Engineer: The target is a site-specific DNA-methyltransferase from Micavibrio sp.

Target sequence: MTYPAIIELPFSRENAVSPHDSDEDKYPESFPRFFIEHFTKEKDKVFDPFMGHGTTAFVAEELGRIPYGIEADPERHEWAAGQCENWQNMRCGDAGDIADMGFPKMDFCVTSPPFMAVNHAWNPLYCGNKIYAGYDRYLNRMAEIFAAVKPVMKKGAHIIVHVDNIQGKTAYTPLVRDFSILISESFKPAGDTIIQWQNAPEDYPLTHALIFKNS

Starting binder: MKFPKDENEDEEVKKVVKSLKKNNPVGLRMLRYLGYELAKENGDKLKEASDEEVDKMIDEVYEKAKEELKKPLPENEKEGIKKLLTVTVGKALE

This is the structural model for those sequences.
Amino acid sequence: MTYPAIIELPFSRENAVSPHDSDEDKYPESFPRFFIEHFTKEKDKVFDPFMGHGTTAFVAEELGRIPYGIEADPERHEWAAGQCENWQNMRCGDAGDIADMGFPKMDFCVTSPPFMAVNHAWNPLYCGNKIYAGYDRYLNRMAEIFAAVKPVMKKGAHIIVHVDNIQGKTAYTPLVRDFSILISESFKPAGDTIIQWQNAPEDYPLTHALIFKNS
Amino acid sequence: MKFPKDENEDEEVKKVVKSLKKNNPVGLRMLRYLGYELAKENGDKLKEASDEEVDKMIDEVYEKAKEELKKPLPENEKEGIKKLLTVTVGKALE
């Protein structure tokens, strides 16, 4: 089983017609499409613990797979779930509570967690609650969430994580490195595929598909 | 009115879903969302509504979908699309 070092994918996001949607919070549909298509079969269960506006779920349904997911924000959850044939498989709640959500065993996970820069105060994993501010708290919570994902994944299942490094004006956030370390506490590292985006804006960062297996 | 709840029980709905998956997947998702939204906003009313009242509400959602979608909905599939909206409402009312 060989993972490519680099692949080219089109940088395309479909425009939303709803006021609840933002293109900046979505990863390109070609990312989950490539990995779902190559790592799963029709009717396989595809999990996204950070489903956001629903990109993973939409692509899974287009490919005849069965999506499951979690979104903490009620409006975003309704927007994403309401677009799915499998709307009941999308849970509204904190991804850390996954054990209480009644999920079946999953065949595959592909996800893009919300990013946080080292110098950013707002922690997306706590909806900006200042008690949980700071990059170290973000990383610790991210590790807890992936630990909570582990029991719902089938043995041998792949977990693919979409992540970019963040080059800010005053600080560099090595998010690829930090995700690699924290996710390895729960899942076995298996590969790292660099995504070269076709037609992305100039200076758009290279994306990593961090590849793990549940052992 | 008693709502259908399964997209796979009606051949016309299955045909429309298959066509939209291929040709307008964003449109399919928006149709489902609009039906879901109707059910969430009008659940009690819909559970007690006559067939005629439901058909009128579905027509209004269909016309809203035509205004909001980038790609036009095929006119020859209007009846199947309205049935899809009705199924989506039924699923969301559970």

Analyst: All structures and binding effects discussed here are computed rather than measured.

Engineer: The first step is R29T. In the binder's helix 2, R29 forms salt bridges with target E14 and E62 and rests against F58 and Q83. What happens?

Analyst: The substitution is predicted to impair binding severely, and no reliable placement emerges. Threonine probably lacks the reach and charge to engage those glutamates.

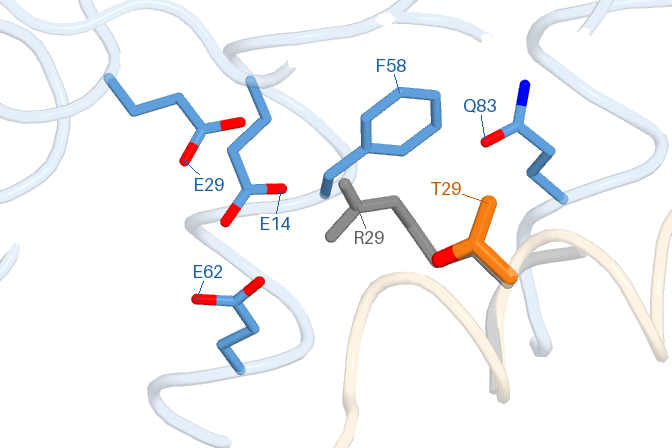
R29T laid onto the earlier pose, with the old side chain gray, the new one orange, and target residues including E14, F58, E62 and Q83 blue. In every panel, a dashed line is a polar contact in that particular model; the text goes by what most predictions agree on, which may be fewer bonds.

Engineer: What about R29Y at that same position, with A92R in helix 4, where the alanine grazes target W87?

Analyst: The pair is computed to be highly unfavorable. The binding geometry is uncertain, and although losing R29's salt bridges is a plausible cause, either substitution could contribute.

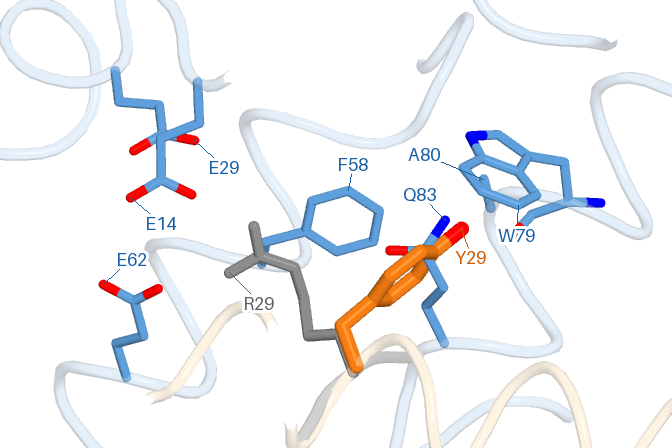
R29Y laid onto the earlier pose, near target E14, F58, E62, W79 and Q83.

Engineer: E94H changes the binder's terminal residue, which lightly touches target Q88.

Analyst: Predicted binding is essentially unchanged. H94 has no lasting contact, and binder R32 gains a salt bridge with target E85 to no evident benefit. The starting design remains the parent sequence.

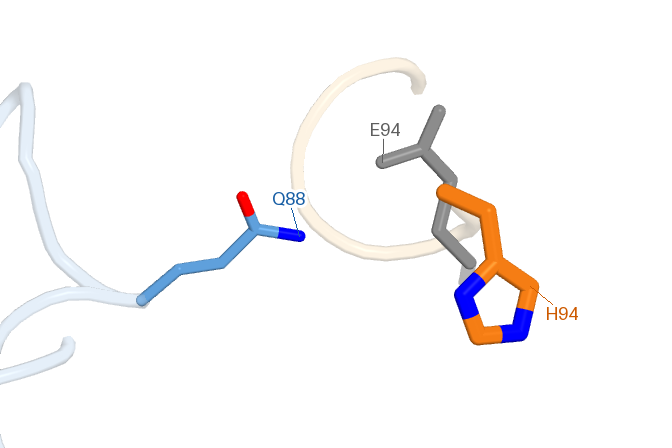
E94H beside target Q88.

Engineer: How about E7K with V26A? Binder loop residue E7 lies against the like-charged target E85, and V26 in helix 2 contacts target E14.

Analyst: The modelled interaction stays about the same, so neither is kept. K7 has no stable partner, and A26 just brushes target N15. Binder R32 gains a salt bridge to E85 while binder K91 loses its hydrogen bond to that residue's backbone, so gains and losses may cancel.

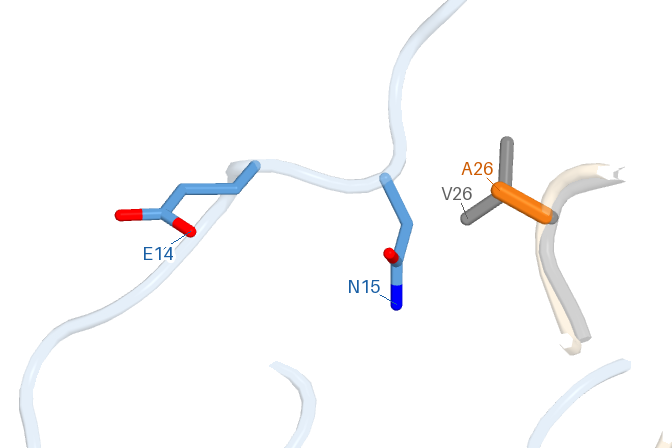
V26A with target E14 and N15.

Engineer: E7L also removes the charge beside E85. It comes with M30K in helix 2, where methionine leans on target W79.

Analyst: This variant is predicted to bind more weakly. L7 makes no consistent contact, and K30 only skims target V17, though the R32 bridge to E85 appears again. The likely cost is replacing a nonpolar partner for the tryptophan with a charge, but M30K is not isolated here.

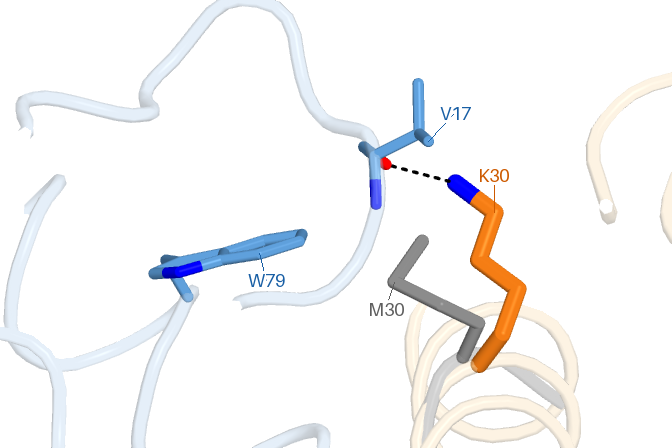
M30K with target V17 and W79.

Engineer: And Y33I? This helix 2 tyrosine lies against target W79, G82 and Q83, with a backbone-to-backbone hydrogen bond to G82.

Analyst: It is predicted to destabilize the complex greatly, leaving no dependable pose. A branched aliphatic side chain probably cannot cover this surface as the flat ring does.

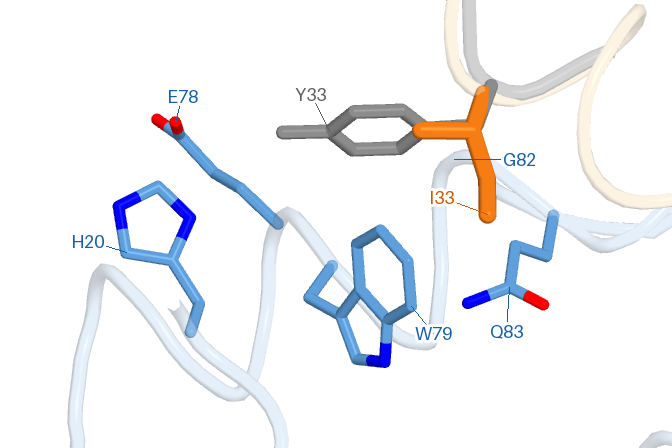
Y33I laid onto the earlier pose, near target E78, W79, G82 and Q83.

Engineer: Suppose R29Y, replacing the arginine that bridges target E14 and E62, comes with E94Q, at the light contact with target Q88.

Analyst: The modelled interaction gets weaker. The binder adopts a different pose, with Y29 against target H77, E78, A81 and W87, while Q94 has no steady partner. This suggests that arginine helps set the original orientation.

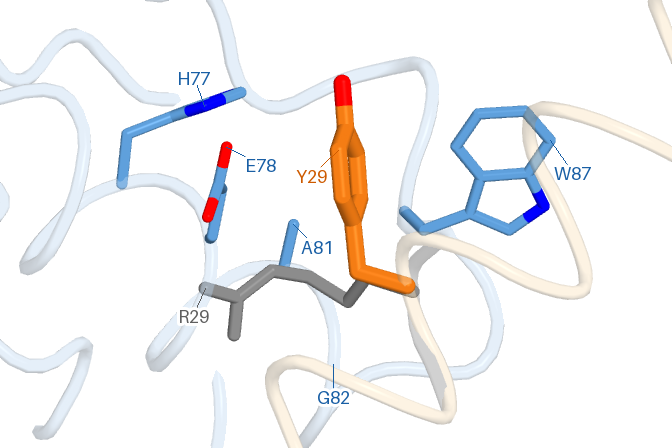
R29Y with the old binder laid onto the new pose, near target H77, E78, A81 and W87.

Engineer: What does Y33N do, in place of the ring against target W79, G82 and Q83?

Analyst: Predicted binding is much weaker, with no trustworthy arrangement of the two chains. A small polar residue fares as poorly as isoleucine, pointing to a need for tyrosine's size and shape.

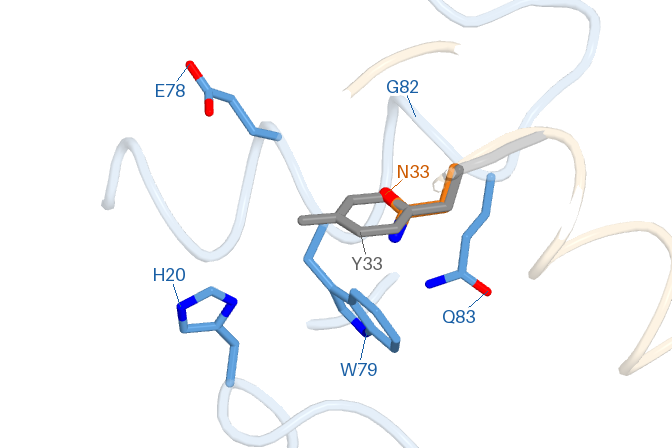
Y33N laid onto the earlier pose, near target E78, W79, G82 and Q83.

Engineer: The next step combines Y36T and E94D. Y36, on helix 2, contacts target E78, G82 and W87, while E94 grazes target Q88.

Analyst: Together they are computed to be strongly unfavorable, and the binder cannot be placed with confidence. Since position 94 tolerates histidine, the missing ring at 36 is the likelier cause.

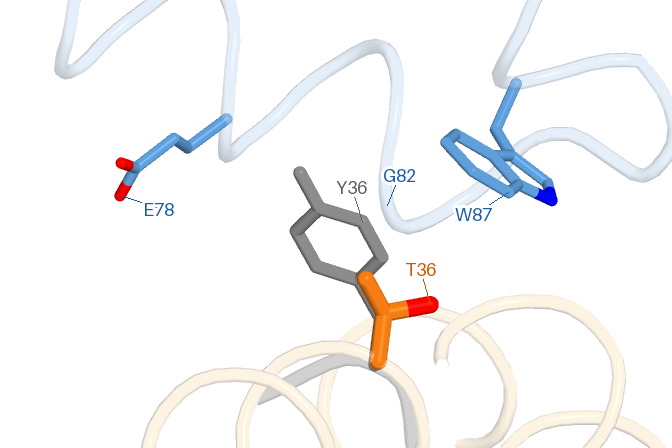
Y36T with target E78, G82 and W87.

Engineer: What of G35A in helix 2 with T88V in helix 4? Neither original residue has a steady target contact.

Analyst: The pair is predicted to improve binding and joins the parent sequence. Neither new residue engages the target, and binder R32 loses its salt bridge with target E61, so the contacts don't explain the gain. Alanine favors helices more than glycine does, and valine is less polar than threonine, so the fold may be firmer. Neither can be credited alone.

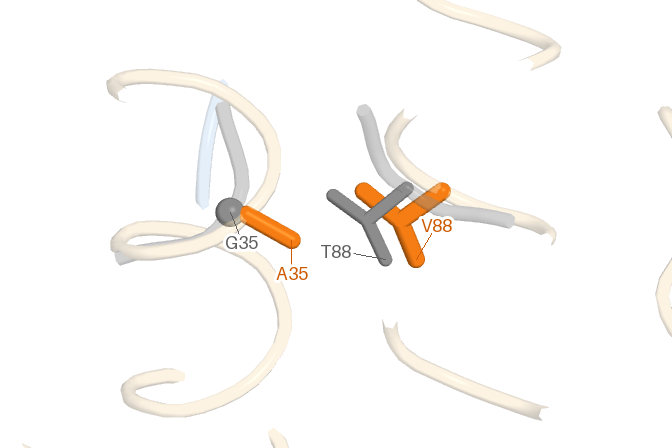
G35A and T88V, with no target residue close enough to draw.

Engineer: In this parent sequence, R29 hydrogen-bonds to target N15, bridges E62 and contacts F58 and Q83, and A92 brushes target W87. How do R29K and A92S fare?

Analyst: The variant is predicted to bind far more weakly. K29 keeps F58 and Q83 and bonds to N15's backbone, but bridges target D21 instead of E62 and sits near the like-charged target K26. S92 still brushes W87. Binder P25, V26 and M30 gain contacts around target N15 and V17, while Y33 loses Q83. Positive charge alone seems insufficient at 29, though A92S may contribute.

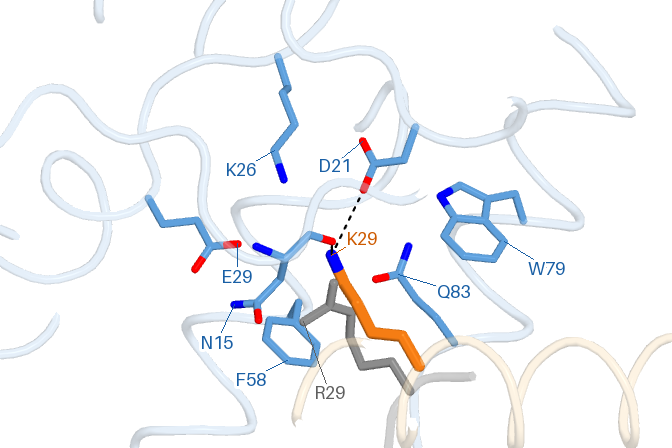
R29K among target N15, D21, K26, F58 and Q83.

Engineer: And Y36S by itself? That tyrosine now rests on target G82 and W87.

Analyst: It is predicted to impair binding. Serine scarcely reaches G82 and loses W87, and binder K21 loses a hydrogen bond to target E61's backbone. Target E78 gains a salt bridge from binder K40, but also has binder E37's like charge nearby. The new bridge apparently cannot replace the ring's packing.

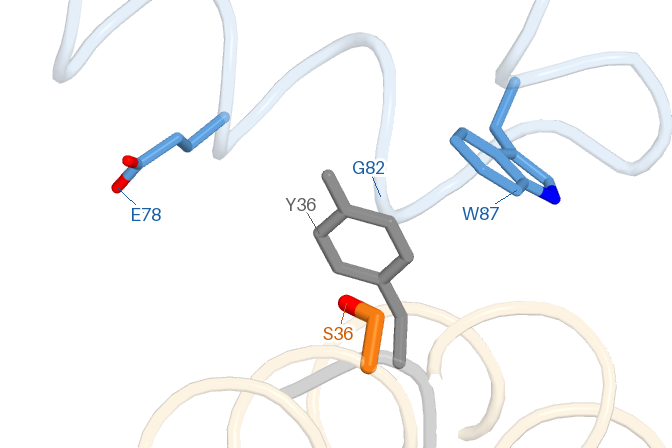
Y36S with target E78, G82 and W87.

Engineer: M30F puts a ring where methionine meets target W79. What is the result?

Analyst: Computed binding is about level, so methionine stays. F30 keeps W79 and adds target V17. Other contacts shift both ways: binder R29, for instance, regains its bridge to E14 but loses its hydrogen bond to N15. The position seems to accept another large nonpolar residue.

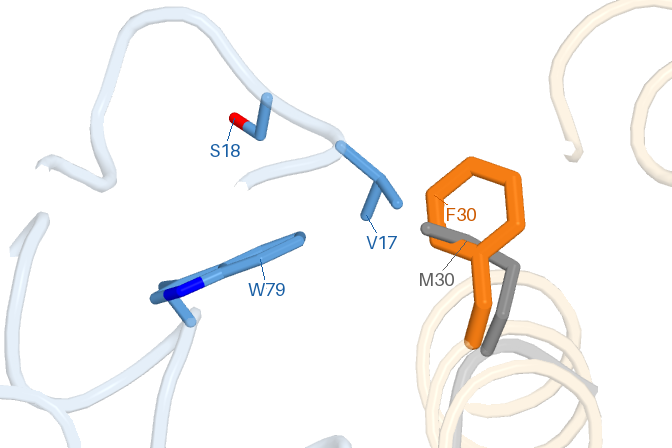
M30F with target V17, S18 and W79.

Engineer: What about R29N alone, replacing the arginine that touches target N15, F58, E62 and Q83?

Analyst: The modelled interaction gets far weaker, with no well-defined pose. Asparagine can hydrogen-bond, but is short and neutral. Together with the other replacements, this suggests the site needs both arginine's reach and its charged guanidinium group.

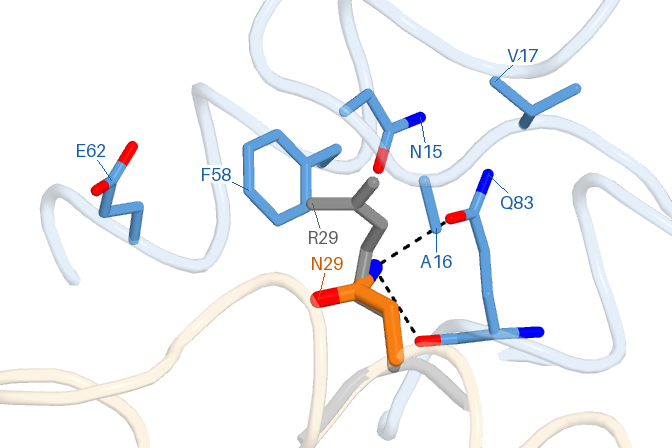
R29N with target N15, F58, E62 and Q83.

Engineer: E37K reverses a charge on helix 2, where the glutamate has no persistent target contact.

Analyst: That is predicted to stabilize the complex, and it enters the parent sequence. K37 makes only slight contact with target E78. A positive charge near that acid plausibly improves the electrostatics, even without a salt bridge.

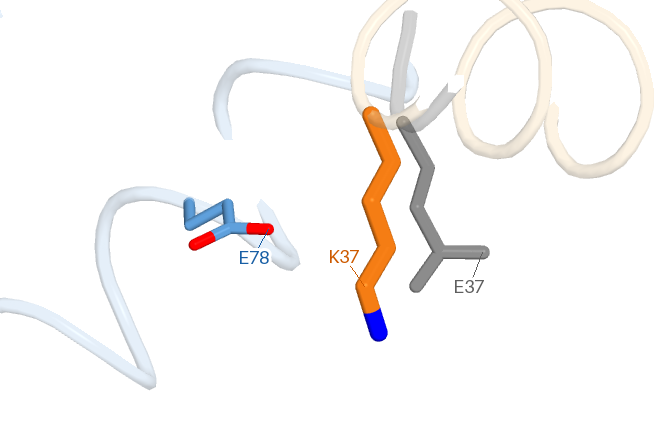
E37K beside target E78.

Engineer: And Y33S? The tyrosine now contacts target E78, W79, G82 and Q83, and retains its backbone bond to G82.

Analyst: The substitution is computed to be very unfavorable. S33 keeps the backbone bond but none of the packing, and binder M30 loses W79. As with isoleucine and asparagine, the ring appears to be what is missing.

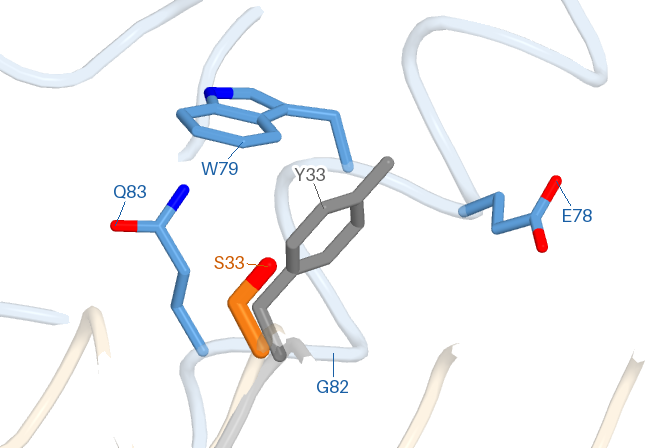
Y33S with target E78, W79, G82 and Q83.

Engineer: Which design is best overall?

Analyst: The one carrying G35A, E37K and T88V. It is predicted to bind far more tightly than the start, with a confidently modelled interface.

Final sequence: MKFPKDENEDEEVKKVVKSLKKNNPVGLRMLRYLAYKLAKENGDKLKEASDEEVDKMIDEVYEKAKEELKKPLPENEKEGIKKLLTVVVGKALE

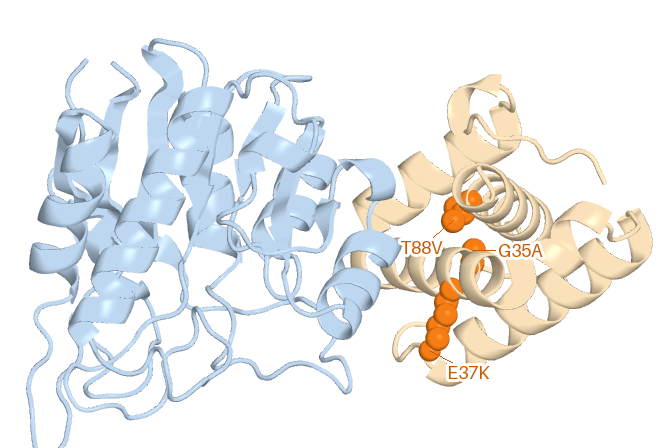
The whole final complex, with the target pale blue, the binder pale orange and side chains that differ from the start as orange spheres.

Engineer: So what does this target want from a binder?

Analyst: The predictions favor an interface carried by helix 2. They prefer arginine at 29, reaching target E62, F58 and Q83, and tyrosines at 33 and 36, covering the surface around target W79, G82 and W87. Position 30 suits methionine or phenylalanine against W79. Binder V26, R32 and K91 supply further contacts.

Around that core, they favor lysine over glutamate at 37, near target E78, and alanine at 35 together with valine at 88. They argue against replacing R29, even with lysine, against shrinking either tyrosine, and probably against a charge at 30.